Nanobody substitutions against a Zhihengliuella helix-two turn-helix protein

A helical leucine, surrounded by acidic side chains, lies at the center of the site on the target, an integration host factor-like helix-two turn-helix domain-containing protein from Zhihengliuella. The sequence used may be one domain of it, and the binder is a nanobody. All structures and binding outcomes here are computed, not measured.

Target sequence: MVLKSLSDEDRAQARAKALRSRTRRAEIKESFRTGNISIGEVLDLAATDEAVGRLRVADLLEAVPGVGHVRAAALMERLGISANRRVRGLGRKQQAALKDHFS

Starting nanobody: DVQLQASGGGSVQAGGSLRLSCVASQNLSKFKVLGWYRQVPGSQRERVALIVFSITAYAGSVEGRFTISRDNAKNSIYLQMNNLKPEDSAVYYCRAKNGGSYWGQGTQVTVSS

Predicted structure:
Amino acid sequence: MVLKSLSDEDRAQARAKALRSRTRRAEIKESFRTGNISIGEVLDLAATDEAVGRLRVADLLEAVPGVGHVRAAALMERLGISANRRVRGLGRKQQAALKDHFS
Amino acid sequence: DVQLQASGGGSVQAGGSLRLSCVASQNLSKFKVLGWYRQVPGSQRERVALIVFSITAYAGSVEGRFTISRDNAKNSIYLQMNNLKPEDSAVYYCRAKNGGSYWGQGTQVTVSS
């Protein structure tokens, strides 16, 4: 194994990608918070977009007005969703349960 | 106020293709969510395809067969439907959303086996 540092271009490219991903997730969370997109729409986007798929379920739920850390964690526990779960990692039953909750 | 006019539906045999169009009365760039939905009588309206910002997404049942697109110059949203199946038969509705939702009037797609 050869240990080499990344080039300046590689590091700049990685930073730009990370910023785009964080910006994308923030946009989706805000759109969900305001009701512009539904939980089902977030789930559909997460299936095709890597940045959205990496959104933590807890962070998404906490975007909902009136849902803080405690309420989000309680919901996730009731639905069998681990605390660290990302949206892309939700199973079909968990996705259906989330859709039902927000319906 | 925004008006959406859907068109392009019709009857086709299984395996065929159709292209749906939806023309908006205002600039499409104002909307955060653009989409196509479908409904069979007695069922809920089902999401088929979305554009949110620059991200597209599809229902699993149509992925690989349907493509949503937009043409800002024509204020139009399209749904290209290939390899159509009888279960794709429905009334198709376009939607544009920014806070409130605006819906097209629907266009019927009928796929015969």

Numbering runs sequentially along each chain, not by an antibody scheme. The central leucine is target Leu45, initially covered by Val52, Ile55 and Ala57 of the binder's CDR2 loop. Binder Arg47 and Arg95 form salt bridges with target Asp44 and Glu41, respectively, while CDR1 and CDR3 reach the target loop at Asn36. Each step applies script-chosen substitutions to the parent sequence, meaning the best binder so far, and is compared with it.

Step 1. With lysine 32 to tyrosine and threonine 56 to aspartate, the binder is predicted to bind more weakly. In the parent, Lys32 of CDR1 rests against target Asn36, and the backbone of Thr56 in CDR2 hydrogen-bonds to target Thr48. The variant has no reliable placement. The pair removes a positive charge and adds a negative one, which may suit this acidic site poorly, but neither substitution is isolated. Both are dropped.

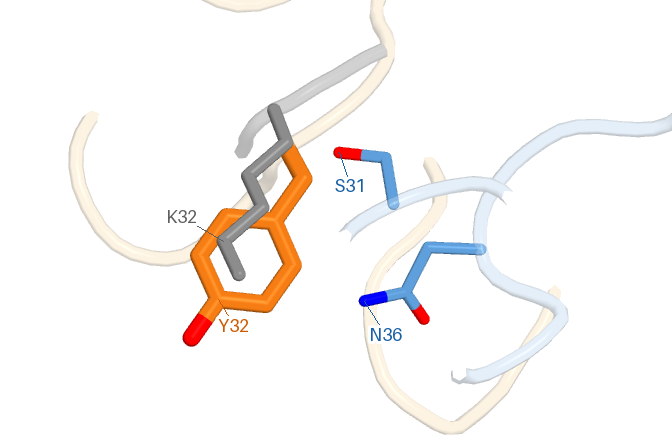
Lysine 32 to tyrosine near target Ser31 and Asn36, with the old side chain gray, the new one orange and target residues blue. Dashes in these pictures mark polar contacts in a single prediction; only those that persist from model to model count as bonds in the text.

Step 2. Changing leucine 50 to valine gives a binder predicted to bind more weakly. Leu50, in CDR2, lies against target Glu41, and the variant cannot be placed with confidence. Valine is shorter and branches next to the backbone, so it may not reach the glutamate's nonpolar stem. Leucine stays.

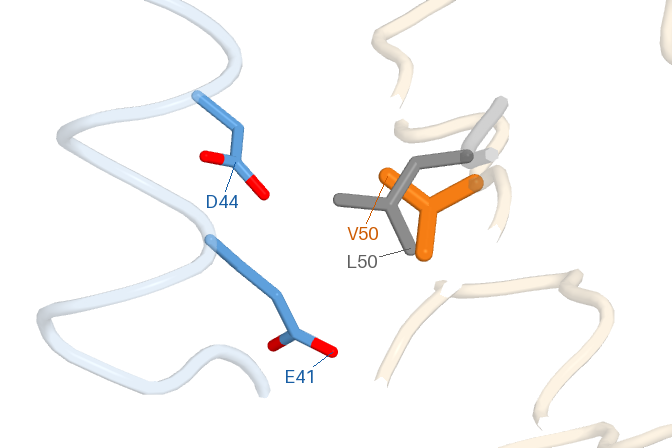
Leucine 50 to valine near target Glu41 and Asp44.

Step 3. Phenylalanine 31 to isoleucine, together with isoleucine 55 to valine, yields a design predicted to bind far more tightly. Binder position 31, in CDR1, has no consistent target contact in either form. Val55 keeps the isoleucine's contacts with target Arg24, Leu45 and Asp49, and trades target Ile28 for target Val52. Elsewhere, binder Val33 gains contact with target Ile37, binder Leu50 reaches target Leu45, and binder Arg47 adds a salt bridge to target Glu41. The smaller side chain may let CDR2 seat more closely, although the gain cannot be assigned to either substitution. Both enter the parent sequence.

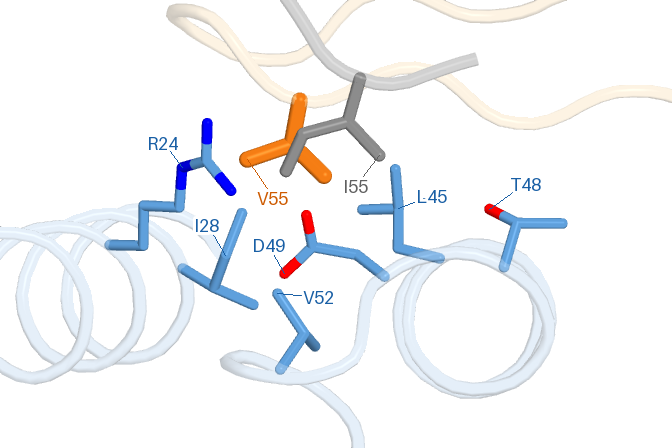
Isoleucine 55 to valine among target Arg24, Ile28, Leu45, Asp49 and Val52.

Step 4. A design combining alanine 57 to threonine with glycine 100 to lysine is predicted to bind much more weakly. Ala57, in CDR2, sits against target Asp44 and Leu45, whereas Gly100, in CDR3, makes no persistent contact. No dependable complex emerges. Threonine adds bulk at the interface and lysine could restrict a flexible loop, but this step cannot separate those effects. The parent is unchanged.

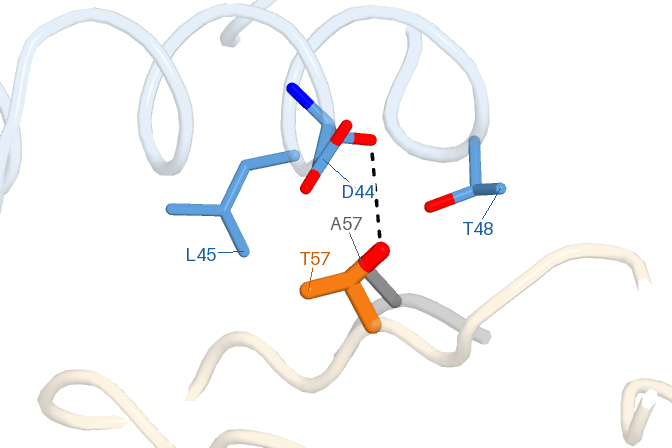
Alanine 57 to threonine near target Asp44, Leu45 and Thr48.

Step 5. Serine 54 to isoleucine and glycine 99 to arginine leave the nanobody predicted to bind far more weakly. In the parent, Ser54 of CDR2 only grazes target Arg24, and Gly99 of CDR3 lightly touches target Asn36. The variant's position is uncertain. Either larger side chain could disturb its loop, and the pair is discarded.

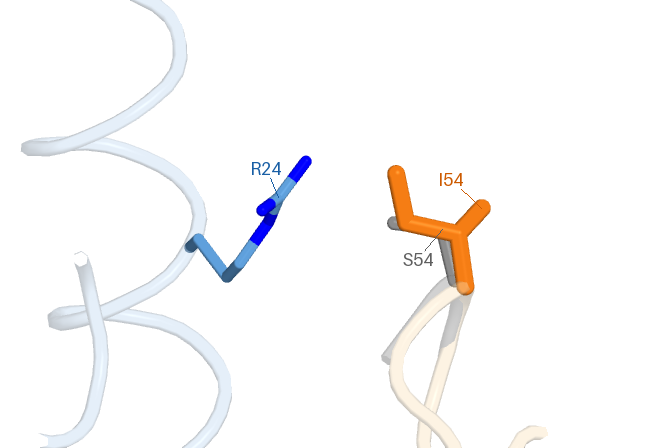
Serine 54 to isoleucine beside target Arg24.

Step 6. When leucine 50 to valine is paired with phenylalanine 53 to tryptophan, the design is predicted to bind much more weakly. Binder Leu50 covers target Glu41 and Leu45, and Phe53, also in CDR2, leans on target Glu27. The variant finds no well-defined binding position. Valine is already unfavorable alone in step 2, so any additional cost of tryptophan's larger ring remains unresolved. Neither is kept.

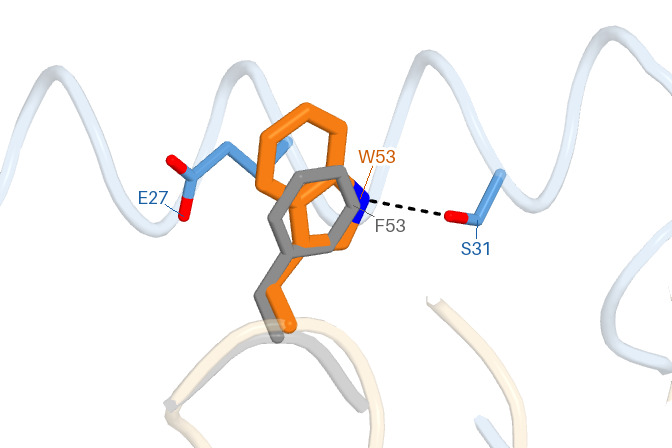
Phenylalanine 53 to tryptophan near target Glu27 and Ser31.

Step 7. The variant with leucine 50 to alanine is predicted to bind more weakly. Alanine holds neither of leucine's contacts with target Glu41 and Leu45, and the nanobody shifts. Binder Val33 and Val52 move onto target Glu41, and binder Phe53 meets target Ile28 as binder Val52 leaves it. Binder Arg47 loses both its packing and its salt bridge with target Glu41. Leucine appears to fill a space that sets the nanobody's position, and it is retained.

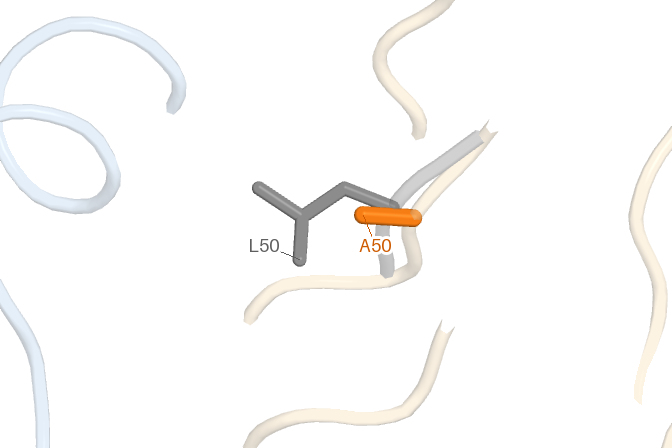
Leucine 50 to alanine, with the old binder overlaid on the new pose and no target residue near enough to draw.

Step 8. Substituting valine 55 to phenylalanine produces a binder predicted to bind far more weakly. Binder Val55 nestles among target Arg24, Leu45, Asp49 and Val52, while the phenylalanine variant has no trustworthy placement. A rigid aromatic ring is probably too large for this space, despite being nonpolar. Valine remains.

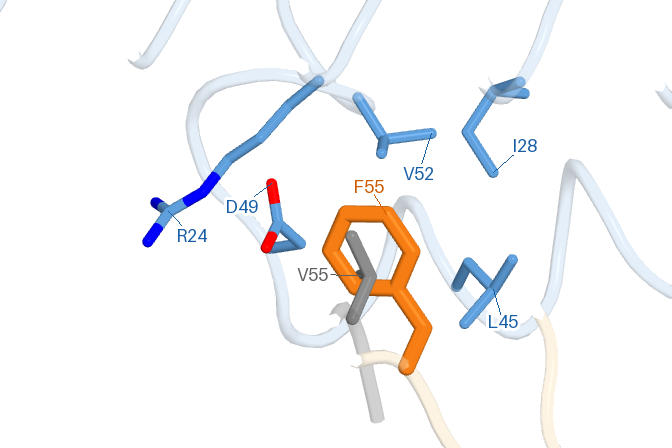
Valine 55 to phenylalanine among target Arg24, Ile28, Leu45, Asp49 and Val52.

Step 9. With leucine 50 to asparagine, the nanobody is predicted to bind much more weakly. The parent's contacts with target Glu41 and Leu45 give way to an uncertain complex. Asparagine resembles leucine in shape but ends in a polar amide, suggesting that this position needs nonpolar surface as well as reach. The substitution is dropped.

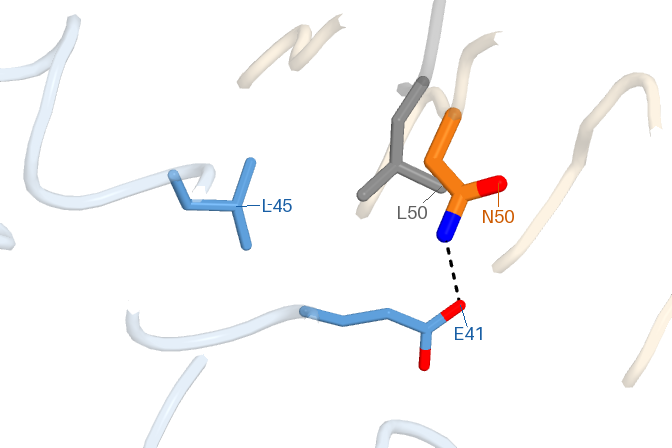
Leucine 50 to asparagine near target Glu41 and Leu45.

Step 10. Leucine 50 to tyrosine gives a variant predicted to bind far more weakly. No reliable arrangement replaces leucine's packing against target Glu41 and Leu45. The phenol ring may overfill a space that alanine and valine underfill. The parent sequence keeps Leu50.

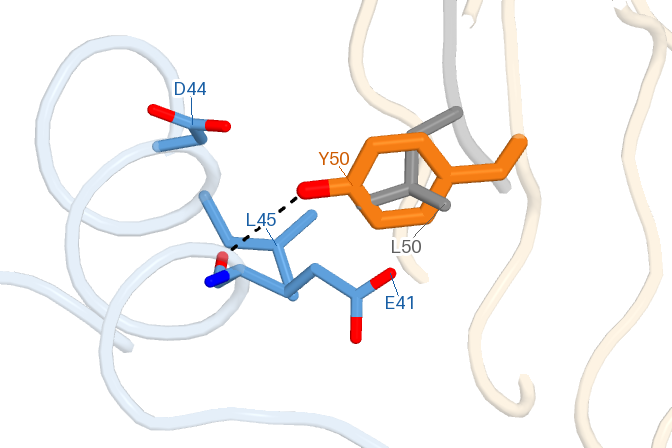
Leucine 50 to tyrosine near target Glu41, Asp44 and Leu45.

Step 11. Carrying phenylalanine 53 to tyrosine, the design is predicted to bind more tightly. Both rings rest on target Glu27, and a salt bridge between binder Lys97 and target Glu41 disappears. Tyrosine's hydroxyl may suit the polar surroundings while its ring preserves the packing. No new hydrogen bond appears, however, so the contacts do not explain the gain. Tyr53 joins the parent sequence.

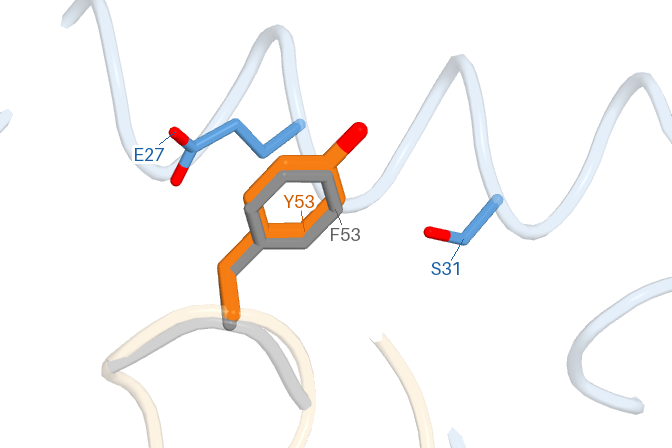
Phenylalanine 53 to tyrosine near target Glu27 and Ser31.

Step 12. After tyrosine 53 to asparagine, the binder is predicted to bind much more weakly. Asparagine still touches target Glu27, but the rest of CDR2 changes its contacts. Binder Ser54 gains a hydrogen bond to target Glu27, and binder Val55 meets target Ile28. The backbone hydrogen bond to target Thr48 passes from binder Thr56 to Tyr58, and binder Ala57 leaves target Asp44. A six-membered ring may brace the loop in a way that the new contacts cannot replace. Tyrosine stays.

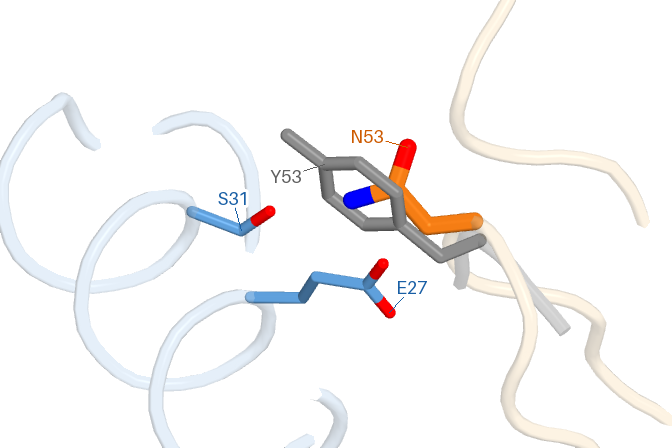
Tyrosine 53 to asparagine near target Glu27 and Ser31.

Step 13. Serine 54 to glycine results in a design predicted to bind far more weakly. Serine's faint contact with target Arg24 is lost, which seems too little to explain the effect. Glycine may loosen the turn between binder Tyr53 and Val55, making their contacts more costly to form. Serine is retained.

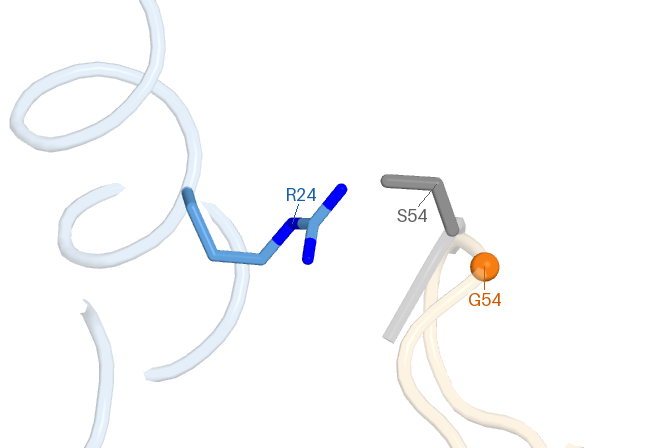
Serine 54 to glycine beside target Arg24.

Step 14. The nanobody bearing valine 55 to tyrosine is predicted to bind much more weakly. Valine's fit against target Arg24, Leu45, Asp49 and Val52 is replaced by a complex too uncertain to interpret. Together with step 8, this suggests that the space excludes an aromatic ring, with or without a hydroxyl. The parent stands.

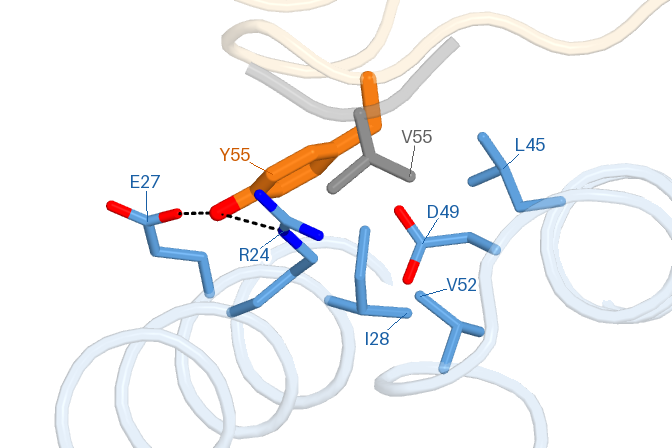
Valine 55 to tyrosine among target Arg24, Glu27, Ile28, Leu45, Asp49 and Val52.

Step 15. On its own, alanine 57 to threonine gives a binder predicted to bind more tightly. Threonine preserves the packing on target Asp44 and Leu45 and adds a hydrogen bond to the Asp44 backbone. Its combination of methyl and hydroxyl groups apparently outweighs the loss of binder Leu50's contact with target Leu45 and binder Arg95's salt bridge to target Glu41. This points to Lys100 as the likely liability in step 4, although that parent also lacks Tyr53. Thr57 is carried forward.

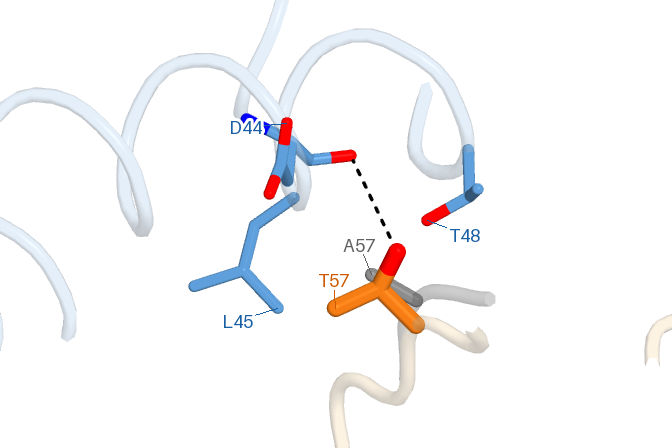
Alanine 57 to threonine near target Asp44, Leu45 and Thr48.

Step 16. With asparagine 98 to aspartate, the design is predicted to bind about as tightly as the parent. Both versions of this CDR3 residue just brush target Asn36, so the added charge probably lies too far out to matter much. The substitution is not adopted at this step.

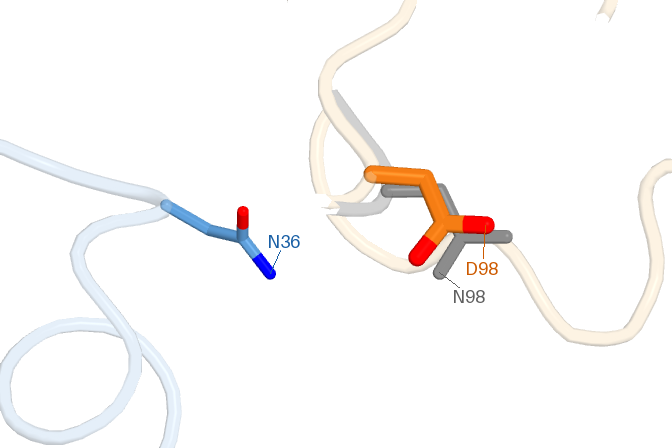
Asparagine 98 to aspartate beside target Asn36.

Step 17. Combining asparagine 98 to aspartate with serine 101 to alanine produces a variant predicted to bind more tightly. Binder position 98 still only skims target Asn36, position 101 in CDR3 has no regular contact before or after, and binder Arg47 stops packing against target Glu41. These contacts do not account for the improvement. Because aspartate alone is neutral, Ala101 or its pairing with Asp98 is implicated, perhaps through loop shape. Both enter the parent sequence.

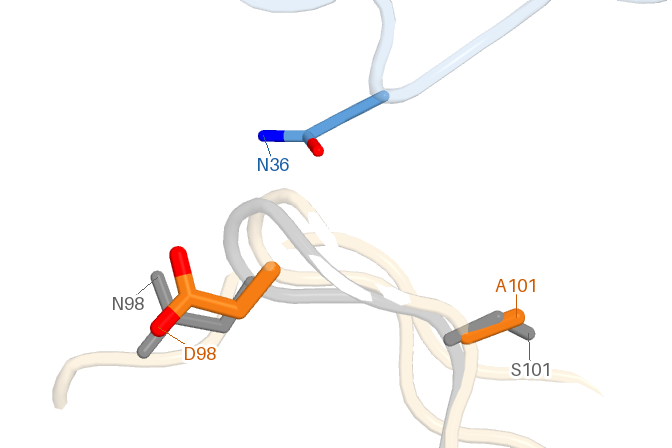
Asparagine 98 to aspartate and serine 101 to alanine, shown with target Asn36.

Step 18. Glycine 99 to histidine leaves predicted binding essentially unchanged. Either residue hydrogen-bonds to target Asn36 through its backbone. That interaction needs no particular side chain, which may explain why histidine is tolerated without benefit. The parent keeps glycine.

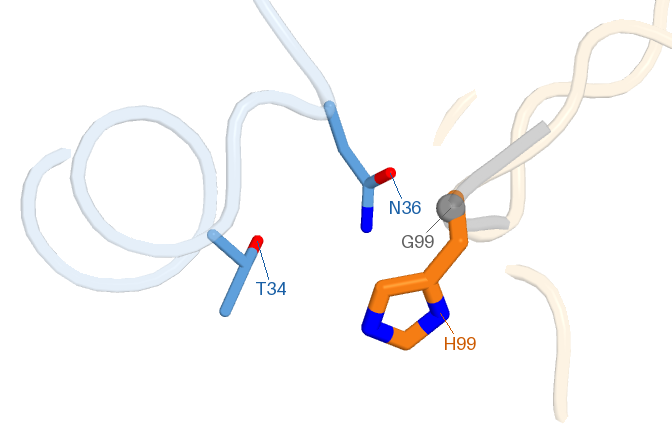
Glycine 99 to histidine near target Thr34 and Asn36.

Step 19. Changing threonine 56 to asparagine yields a binder predicted to bind far more weakly. The backbone hydrogen bond to target Thr48 is lost, leaving only glancing contacts with target Leu45 and Thr48. Threonine's branched side chain favors an extended backbone and may hold this segment in bonding position. That inference also fits the aspartate variant of step 1. Threonine is retained.

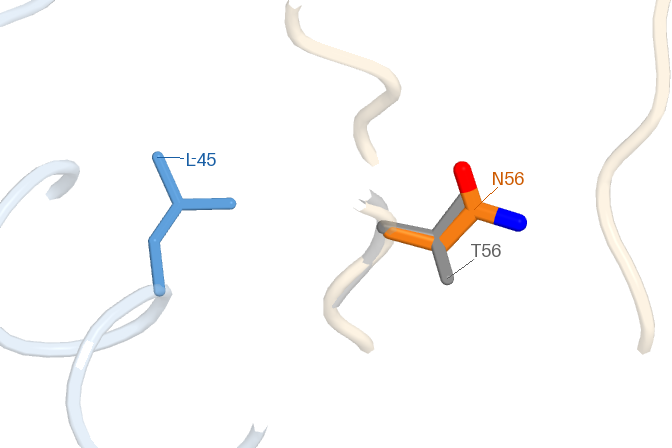
Threonine 56 to asparagine near target Leu45.

The best design overall is the one from step 17. It carries Ile31, Tyr53, Val55, Thr57, Asp98 and Ala101, has a confidently modelled interface, and is predicted to bind far more tightly than the starting nanobody.

Final nanobody: DVQLQASGGGSVQAGGSLRLSCVASQNLSKIKVLGWYRQVPGSQRERVALIVYSVTTYAGSVEGRFTISRDNAKNSIYLQMNNLKPEDSAVYYCRAKDGGAYWGQGTQVTVSS

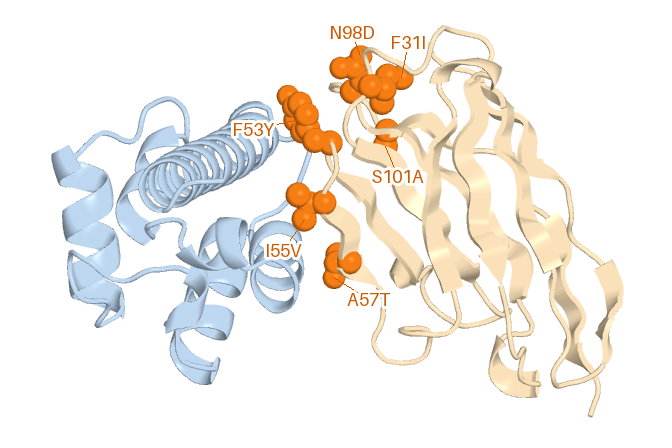
The whole final complex, with the target pale blue, the binder pale orange and side chains that differ from the start as orange spheres.

The predictions favor a CDR2 closely fitted around target Leu45, with compact nonpolar side chains at binder positions 52 and 55, both valine here. They prefer leucine at binder position 50 against target Glu41, and tyrosine at 53 against target Glu27. Serine at 54 and threonine at 56 appear to support the loop, including its backbone bond to target Thr48, while threonine at 57 adds a bond to the backbone of target Asp44.

Around this core, framework Arg47 supplies positive charge to target Glu41 and Asp44, and binder Val33, Lys97 and the backbone at 99 hold the target loop from Gly35 to Ile37. These contacts belong to the favored model, though the roles of Val33, Arg47, Val52 and Lys97 are untested by substitution. The predictions disfavor shorter, polar or aromatic replacements at binder position 50, asparagine at 53 or 56, glycine at 54 and aromatic rings at 55. Lysine at 100 is also suspect, on the evidence of a paired substitution only.